The binder covered a stretch of β-strands and neighbouring loops on a lipocalin family protein from Niabella beijingensis, a surface where tyrosines lay among charged side chains.

Target sequence: MNIYNNTMMIKKSLLSLSLVFIFFGCKKEADVADLLIGKWNYSARSYLVGVDKREQKEATDCTKKSFMELAAGGTFHRESYGDEVPNTGCQLSISDLKSYQYDAASKRLILTGGKSKENYKVISISKSKLVLQKLDEDGTLPPGELEYTYIR

The starting design was a 91-residue minibinder with three helices: MELEELLSDEEVEEKIRLYQRRLRRLIKYALEDGFSLGELIEDIRSMIESMKEELPDYYSEEEYEELYEYYVEELKEAKKRFKEEQREENQ

A model of the two together, with the target as the first chain:
């Protein structure tokens, strides 16, 4: 019932099947949740180094192999590459498989399945670019200390 | 003398606490976010260099290098503990 009211009940062609009602109830959040789905390649990180001093580091030839992949079913897969010992070359640093959910009200991407819950704020997202801000375990925002940029 | 170079003792201590709090958070997040030791060692160096540049008289050059080495060791120990916990969970 509320789904019809939210869609303004303008289109008389909507024949009320129960599955259709679930679809209408999520209209407000669908763009970000749908955009999140797919493979995102690591592009850059930025962080505060001083009181008001921010540094950005672009992905290297090695670290740009890093990615995260979000499946429609809620699976999160991450591979991170880097130099685990200085000057030893590009190595896979971590590979993990977790669950994710997106909370549209708070704009948070939440990962579960590991030892602790990982929280990110979705700062911005488009078809080709995603910016995440790291949050503490309880979802409180640190003062913009660490942000990650992904592209596709 | 620029005005921004004349920090009170209280302001200096607050900046020191802020820098060290950020270093500890950086180390904490290294394991969660999957960044390599090499990346995070570079980030620790950048933070210590910024601290030294902003507060050049708080520590000597040698003391700033010791602080850098301290946080690099903390990062390595945190990664070692993280790997141990991962093995135990897989048992």
């Amino acid at each position: 019932m509320n789904i019809y009211n939210n869609t303004m009940m303008i289109k008389k062609s909507l024949l009320s099947l129960s599955l259709v009602f679930i679809f209408f109830g999520c209209k407000k959040e669908a763009d970000v949740a749908d955009l999140l789905i797919g493979k995102w390649n690591y592009s850059a990180r930025s962080y505060l180094v001083g009181v008001d001093k921010r540094e950005q580091k672009e992905a290297t030839d090695c670290t740009k192999k890093s990615f995260m992949e979000l499946a429609a079913g809620g699976t999160f897969h991450r591979e991170s590459y880097g130099d685990e010992v200085p000057n030893t070359g590009c190595q896979l640093s971590i590979s993990d498989l977790k669950s994710y959910q997106y909370d549209a009200a708070s704009k948070r991407l939440i990962l579960t399945g590991g030892k602790s819950k990982e929280n990110y704020k979705v700062i911005s997202i488009s078809k080709s670019k995603l910016v995440l801000q790291k949050l503490d375990e309880d979802g409180t925002l640190p003062p913009g200390e660490l942000e990650y940029t992904y592209i596709r | 003398m620029e005005l921004e170079e004349l920090l009170s003792d209280e302001e200096v201590e607050e900046k020191i606490r802020l820098y060290q709090r950020r270093l500890r958070r950086l180390i904490k997040y290294a394991l969660e976010d999957g960044f390599s030791l090499g990346e995070l060692i570079e980030d620790i160096r950048s933070m210590i260099e910024s601290m030294k540049e902003e507060l050049p008289d708080y520590y000597s050059e040698e003391e700033y290098e010791e602080l850098y080495e301290y946080y690099v060791e903390e990062l390595k120990e945190a990664k070692k503990r993280f790997k141990e916990e991962q093995r135990e969970e897989n048992q």

All structures and outcomes here were predicted by computation, and none was measured. Each mutant was made from, and compared with, the best design so far, called the baseline.

## Mutant 1

Introduced into the starting design, Leu26→Val and Gly38→Lys produced a predicted gain in binding. In helix 1, leucine had made no steady contact, whereas the shorter valine packed against target Tyr47 and Gly144. In helix 2, Lys38 rested on target Asp83, replacing glycine's backbone hydrogen bond. Either could have helped, and both entered the baseline.

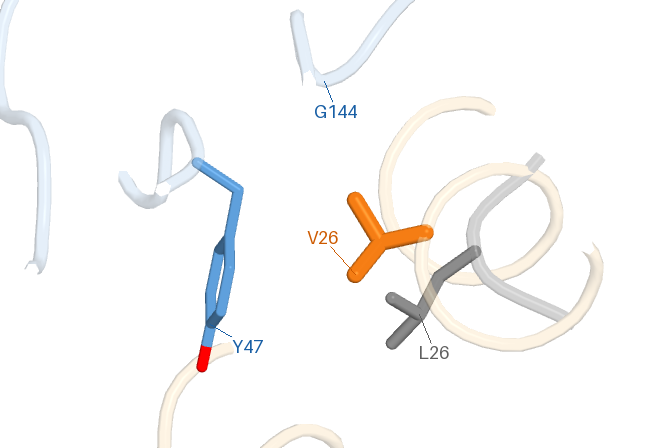
Leu26→Val is shown beside target Tyr47 and Gly144, with the old side chain gray, the new one orange and target residues blue. The close-ups each come from a single predicted structure, whose polar contacts are dashed; the text counts only contacts that most of the models share.

## Mutant 2

Leu31→Lys with Asp33→Tyr appeared detrimental to predicted binding. Position 31 only grazed the target either way. Asp33, in helix 1, had formed salt bridges with target Arg78 and Lys134 and hydrogen bonds with Tyr120 and Tyr148. Tyrosine packed there and bonded to target Tyr150, but probably could not make up for the missing charge.

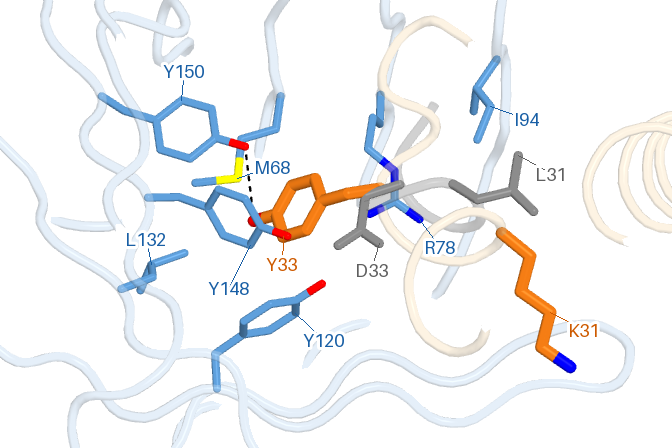
Asp33→Tyr and Leu31→Lys are shown with target Arg78, Ile94, Tyr120, Tyr148 and Tyr150.

## Mutant 3

With Tyr19→Phe and Tyr29→Lys in helix 1, the modelled target was engaged far worse than by the baseline. Phe19 kept its contact with target Gly50 and added Val49. Tyr29 had lain against target Lys134, Asp136 and Pro142, hydrogen-bonding to the aspartate. Lysine gave all this up, making it the likelier cause.

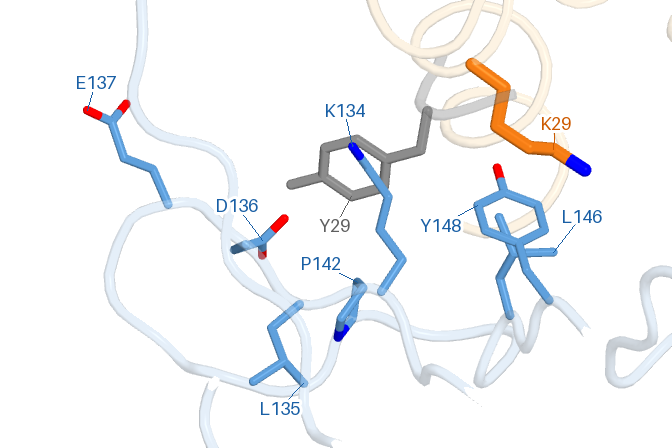
Tyr29→Lys is shown with target Lys134, Asp136, Pro142, Leu146 and Tyr148.

## Mutant 4

Together, Arg22→Glu, Glu39→Tyr and Lys79→Tyr produced a large predicted loss in binding. Arg22 had reached from helix 1 across target Leu48, Pro143 and Gly144 and bonded to the Gly50 backbone; the shorter glutamate touched only Gly144. Tyr39 added contact with target Thr60, while Tyr79 reduced a salt bridge with target Glu84 to a hydrogen bond. Both lost positive side chains may have mattered.

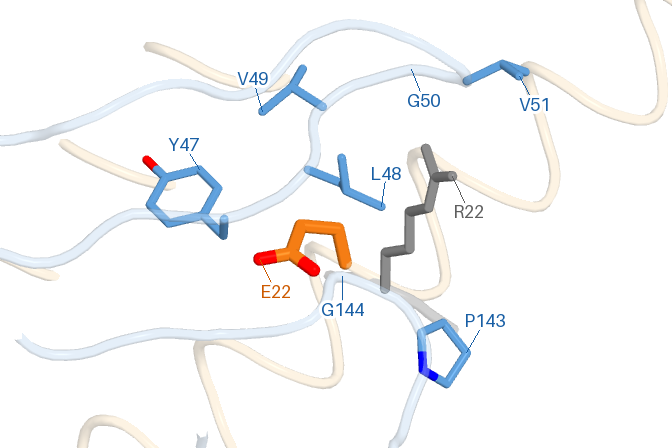
Arg22→Glu is shown with target Leu48, Gly50, Pro143 and Gly144.

## Mutant 5

Val26→Ala, Ser36→Glu and Ser46→Gly appeared strongly detrimental to computed binding. Alanine lost valine's packing, and Gly46 lost hydrogen bonds to target Glu55 and Lys57. In the loop before helix 2, Glu36 touched more of the target but brought a negative charge close to its Asp83. Each was a plausible cost.

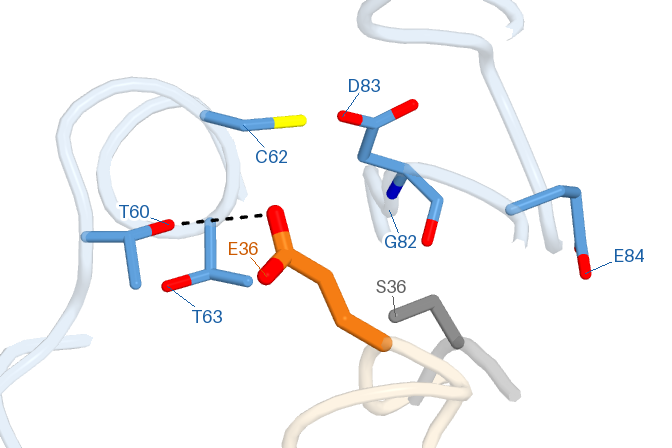
Ser36→Glu is shown with target Thr63, Gly82 and Asp83.

## Mutant 6

With Arg25→Leu and Glu89→Tyr in place, predicted engagement was worse than the baseline's. Leu25, in helix 1, preserved packing on target Pro142 and Pro143 but could not form arginine's salt bridge with Asp136. Tyr89, in helix 3, settled against target Gly114 and Lys115, apparently without compensating.

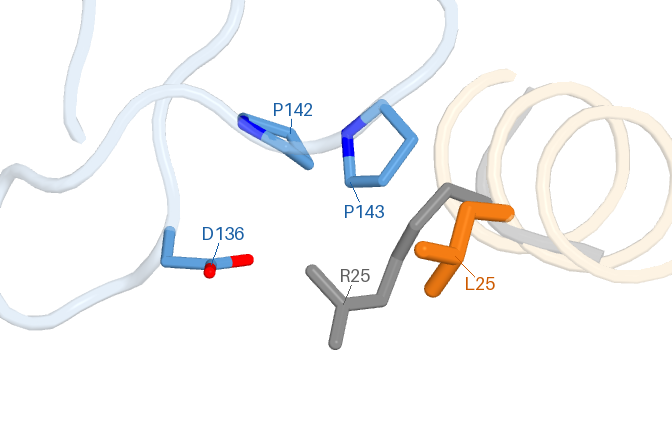
Arg25→Leu is shown with target Asp136, Pro142 and Pro143.

## Mutant 7

Introduced into the baseline, Ser36→His and Met47→Ile lowered predicted binding. Histidine still touched target Gly82 but lacked serine's hydrogen bond to the Asp83 backbone. Ile47, in helix 2, met target Tyr47 and Val49 as methionine had. Helix 1 also lost contact with target Gly144, so the bulkier loop residue may have shifted the fit.

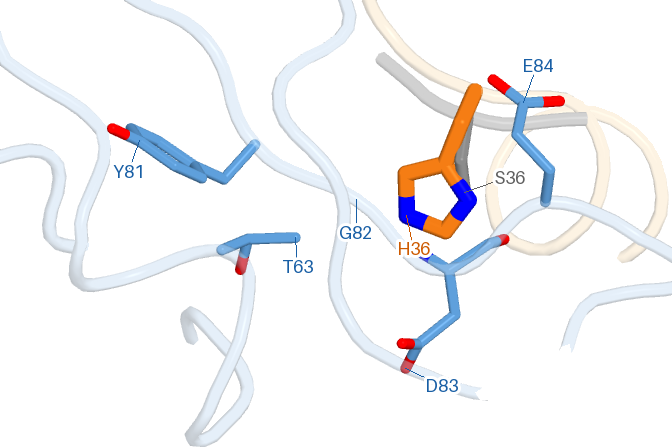
Ser36→His is shown with target Gly82, Asp83 and Glu84.

## Mutant 8

Asp33→Arg, Glu42→Gln and Glu85→Tyr appeared highly detrimental to modelled binding. Arg33 forfeited aspartate's salt bridges and set a positive charge beside target Arg78, probably the main penalty. Gln42 lost a backbone hydrogen bond with target Lys57, and position 85 remained peripheral.

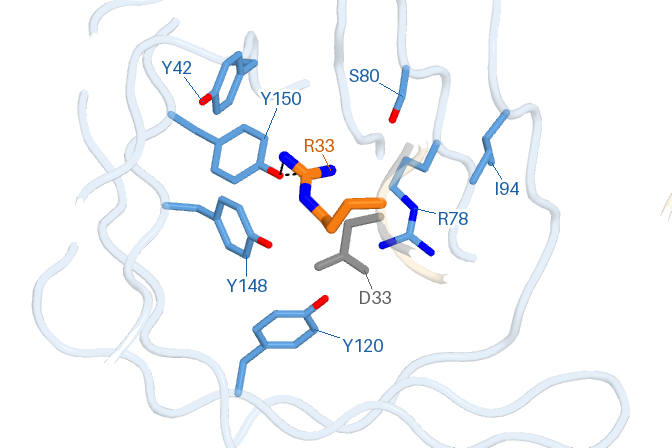
Asp33→Arg is shown with target Arg78, Ser80, Tyr148 and Tyr150.

## Mutant 9

With Tyr19→Lys, Asp43→Trp and Phe82→Ala, the target was predicted to be engaged far worse than by the baseline. Asp43, in helix 2, had paired with target Arg45 and Lys57 and hydrogen-bonded to Tyr47. Tryptophan offered only packing, on target Tyr47 and Leu146. Lys19 and Ala82 also let go of target Gly50 and Ile94 respectively, so the cause could not be singled out.

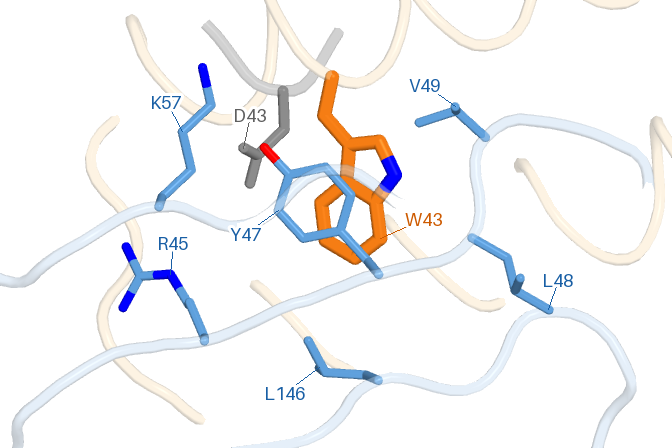
Asp43→Trp is shown with target Arg45, Tyr47, Lys57 and Leu146.

## Mutant 10

The combination of Asp43→Gly, Ser50→Glu and Lys79→Arg produced a large loss in computed binding. Glu50 gained a salt bridge with target Lys53, and Arg79 retained the one with Glu84. Gly43, however, surrendered aspartate's polar network, and glycine also tends to destabilize helices, making it the leading suspect.

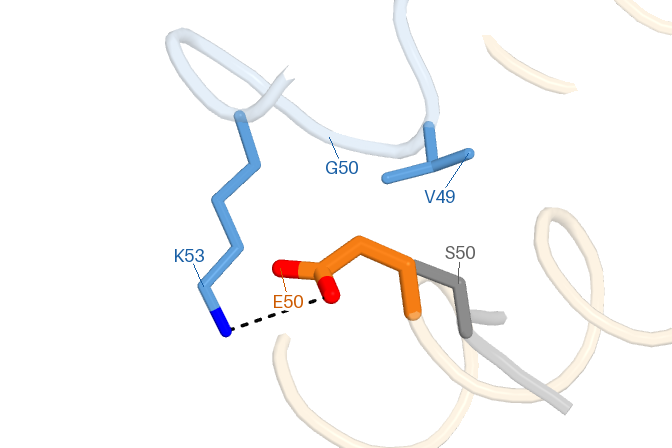
Ser50→Glu is shown with target Val49, Gly50 and Lys53.

## Mutant 11

Ser36→Gly, Met47→His and Glu54→Asn appeared beneficial to predicted binding. Gly36 lost serine's hydrogen bond, but neighbouring binder Leu37 gained backbone bonds with target Asp83 and Glu84, perhaps because glycine let the loop settle differently. His47 kept methionine's partners, and Asn54 made no steady contact. Although binder Asp33 and Asp43 lost their bridges to target Arg78 and Lys57 respectively, all three replacements were carried forward.

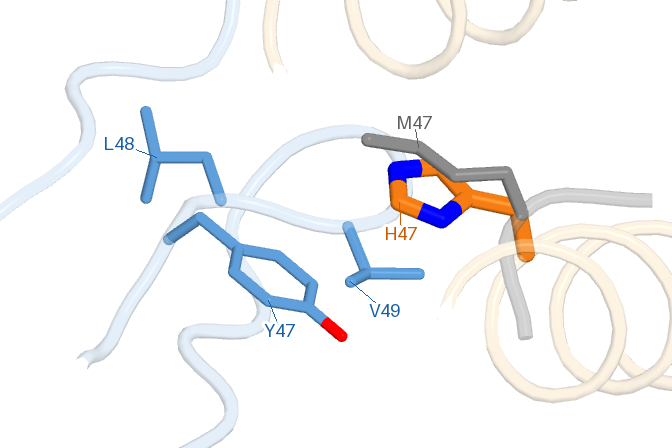
Met47→His is shown with target Tyr47, Leu48 and Val49.

## Mutant 12

With Tyr19→Val, Glu39→Leu and Ser50→Gly, modelled engagement fell below that of the new baseline. Glu39, early in helix 2, had hydrogen-bonded with target Arg45 and the Asp83 backbone and packed on Thr63. Leucine touched only target Thr60, suggesting that a polar group suited this spot despite the nearby negative charge. Val19 lost target Val49, and Gly50 of the binder stayed marginal.

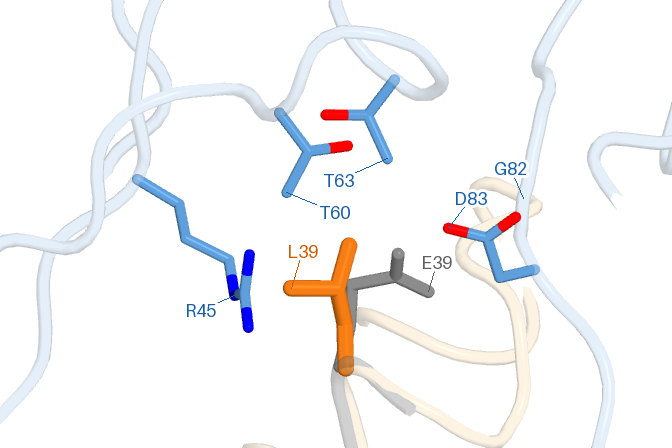
Glu39→Leu is shown with target Arg45, Thr60, Thr63 and Asp83.

## Mutant 13

Introduced into the baseline, Arg21→Gln and Asp43→Glu produced a predicted loss in binding. Gln21 still packed on target Pro143. Glu43 kept the salt bridge to target Arg45 but not the hydrogen bond to Tyr47, and binder Arg25 and Val26 lost contacts too. Length, as well as charge, seemed to matter at position 43.

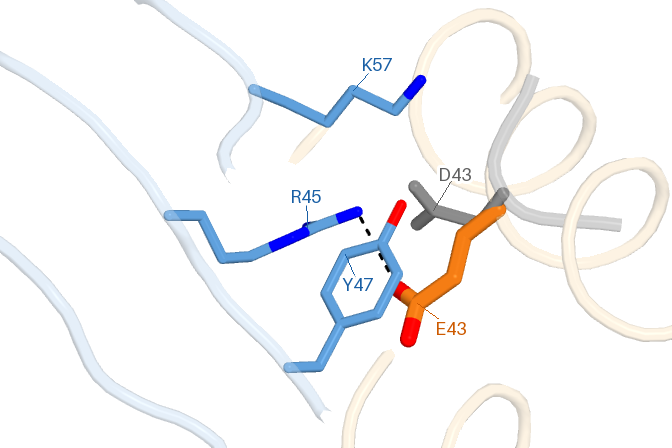
Asp43→Glu is shown with target Arg45, Tyr47 and Lys57.

## Mutant 14

Tyr19→Phe with Glu73→Asp appeared inconsequential for predicted binding, and the baseline stayed. Phe19 remained on target Gly50, though off Val49, while position 73 in helix 3 had no steady contact with either side chain. The hydroxyl of Tyr19 thus seemed dispensable, strengthening the case against Tyr29→Lys in mutant 3.

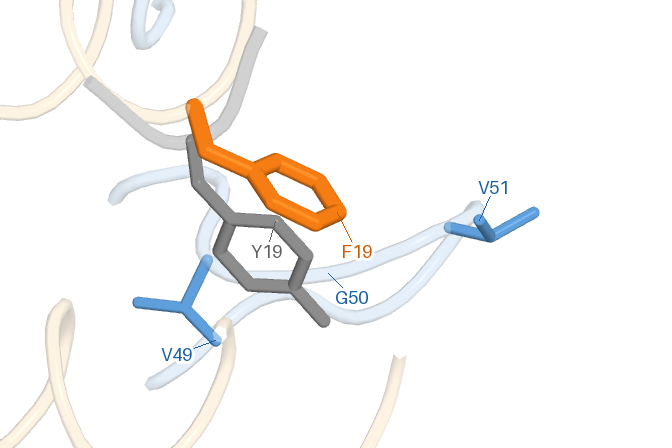
Tyr19→Phe is shown with target Val49, Gly50 and Val51.

## Mutant 15

With Arg22→Leu and Arg25→Tyr, the modelled target was engaged worse than by the baseline. Leu22 retained only target Pro143, losing the bond to the Gly50 backbone. Tyr25 packed on target Pro142 and Leu146 without bridging to Asp136. These loops seemed to suit arginine, whose long stem can pack while its tip makes polar bonds.

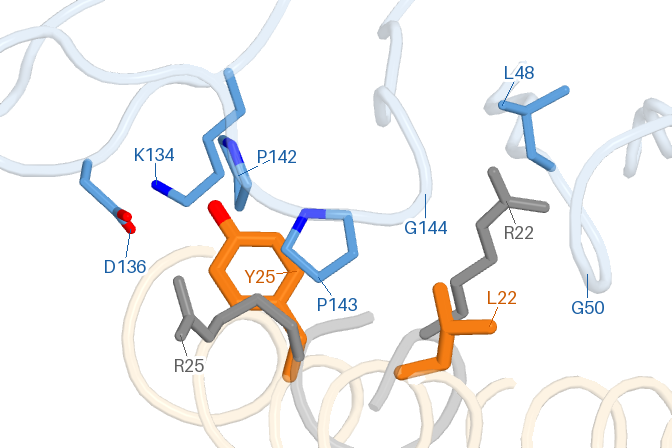
Arg22→Leu and Arg25→Tyr are shown with target Gly50, Asp136, Pro142 and Pro143.

## Mutant 16

Together, Phe35→Met and Ser50→Ala produced a gain in predicted binding. In the loop, Met35 kept phenylalanine's contacts with target Tyr42 and Arg45 but not Thr63 or Tyr148. Helix-favoring Ala50 packed on target Val49, which serine had only brushed, and binder Val26 and Leu37 reached target Leu146 and Val85 respectively. A better overall fit may explain the gain, and both replacements were kept.

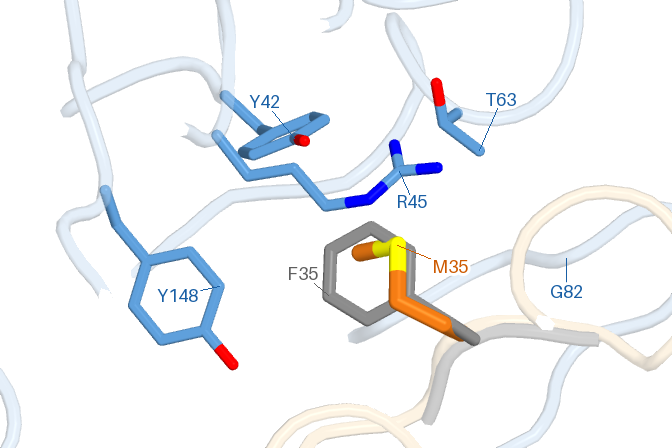
Phe35→Met is shown with target Tyr42, Arg45, Thr63 and Tyr148.

## What the target wanted

Mutant 16 was the best design overall, predicted to bind far better than the start through a confidently modelled interface. It carried Leu26→Val, Phe35→Met, Ser36→Gly, Gly38→Lys, Met47→His, Ser50→Ala and Glu54→Asn.

Final sequence: MELEELLSDEEVEEKIRLYQRRLRRVIKYALEDGMGLKELIEDIRSHIEAMKENLPDYYSEEEYEELYEYYVEELKEAKKRFKEEQREENQ

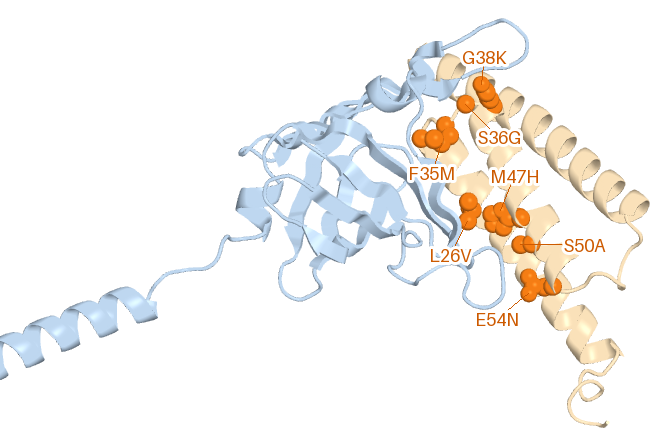
The whole final complex is shown with the target pale blue, the binder pale orange and side chains that differ from the start as orange spheres.

Because replacements always came in groups, preferences at single positions remained inferences. Along binder helix 1, the predictions favored arginines at 22 and 25 for the target's Gly50 backbone and Asp136, a compact valine at 26 against target Tyr47, and tyrosine at 29 beside target Lys134 and Asp136. Either tyrosine or phenylalanine served at 19.

They also favored aspartates at binder positions 33 and 43, each pairing with a positive target residue (Lys134 and Arg45) while bonding to a target tyrosine (Tyr148 and Tyr47). Around the binder's loop, the preferred combination was methionine at 35, glycine at 36, lysine at 38 and glutamate at 39, with backbone bonds to target Asp83 and Glu84. Further along helix 2, histidine at 47 and alanine at 50 covered target Val49.

The predictions argued against enlarging position 36, putting a positive charge at 33, removing the ring at 29, or swapping Asp43 even for glutamate. Most consistently, they disfavored designs that traded the central salt bridges and hydrogen bonds for hydrophobic packing alone.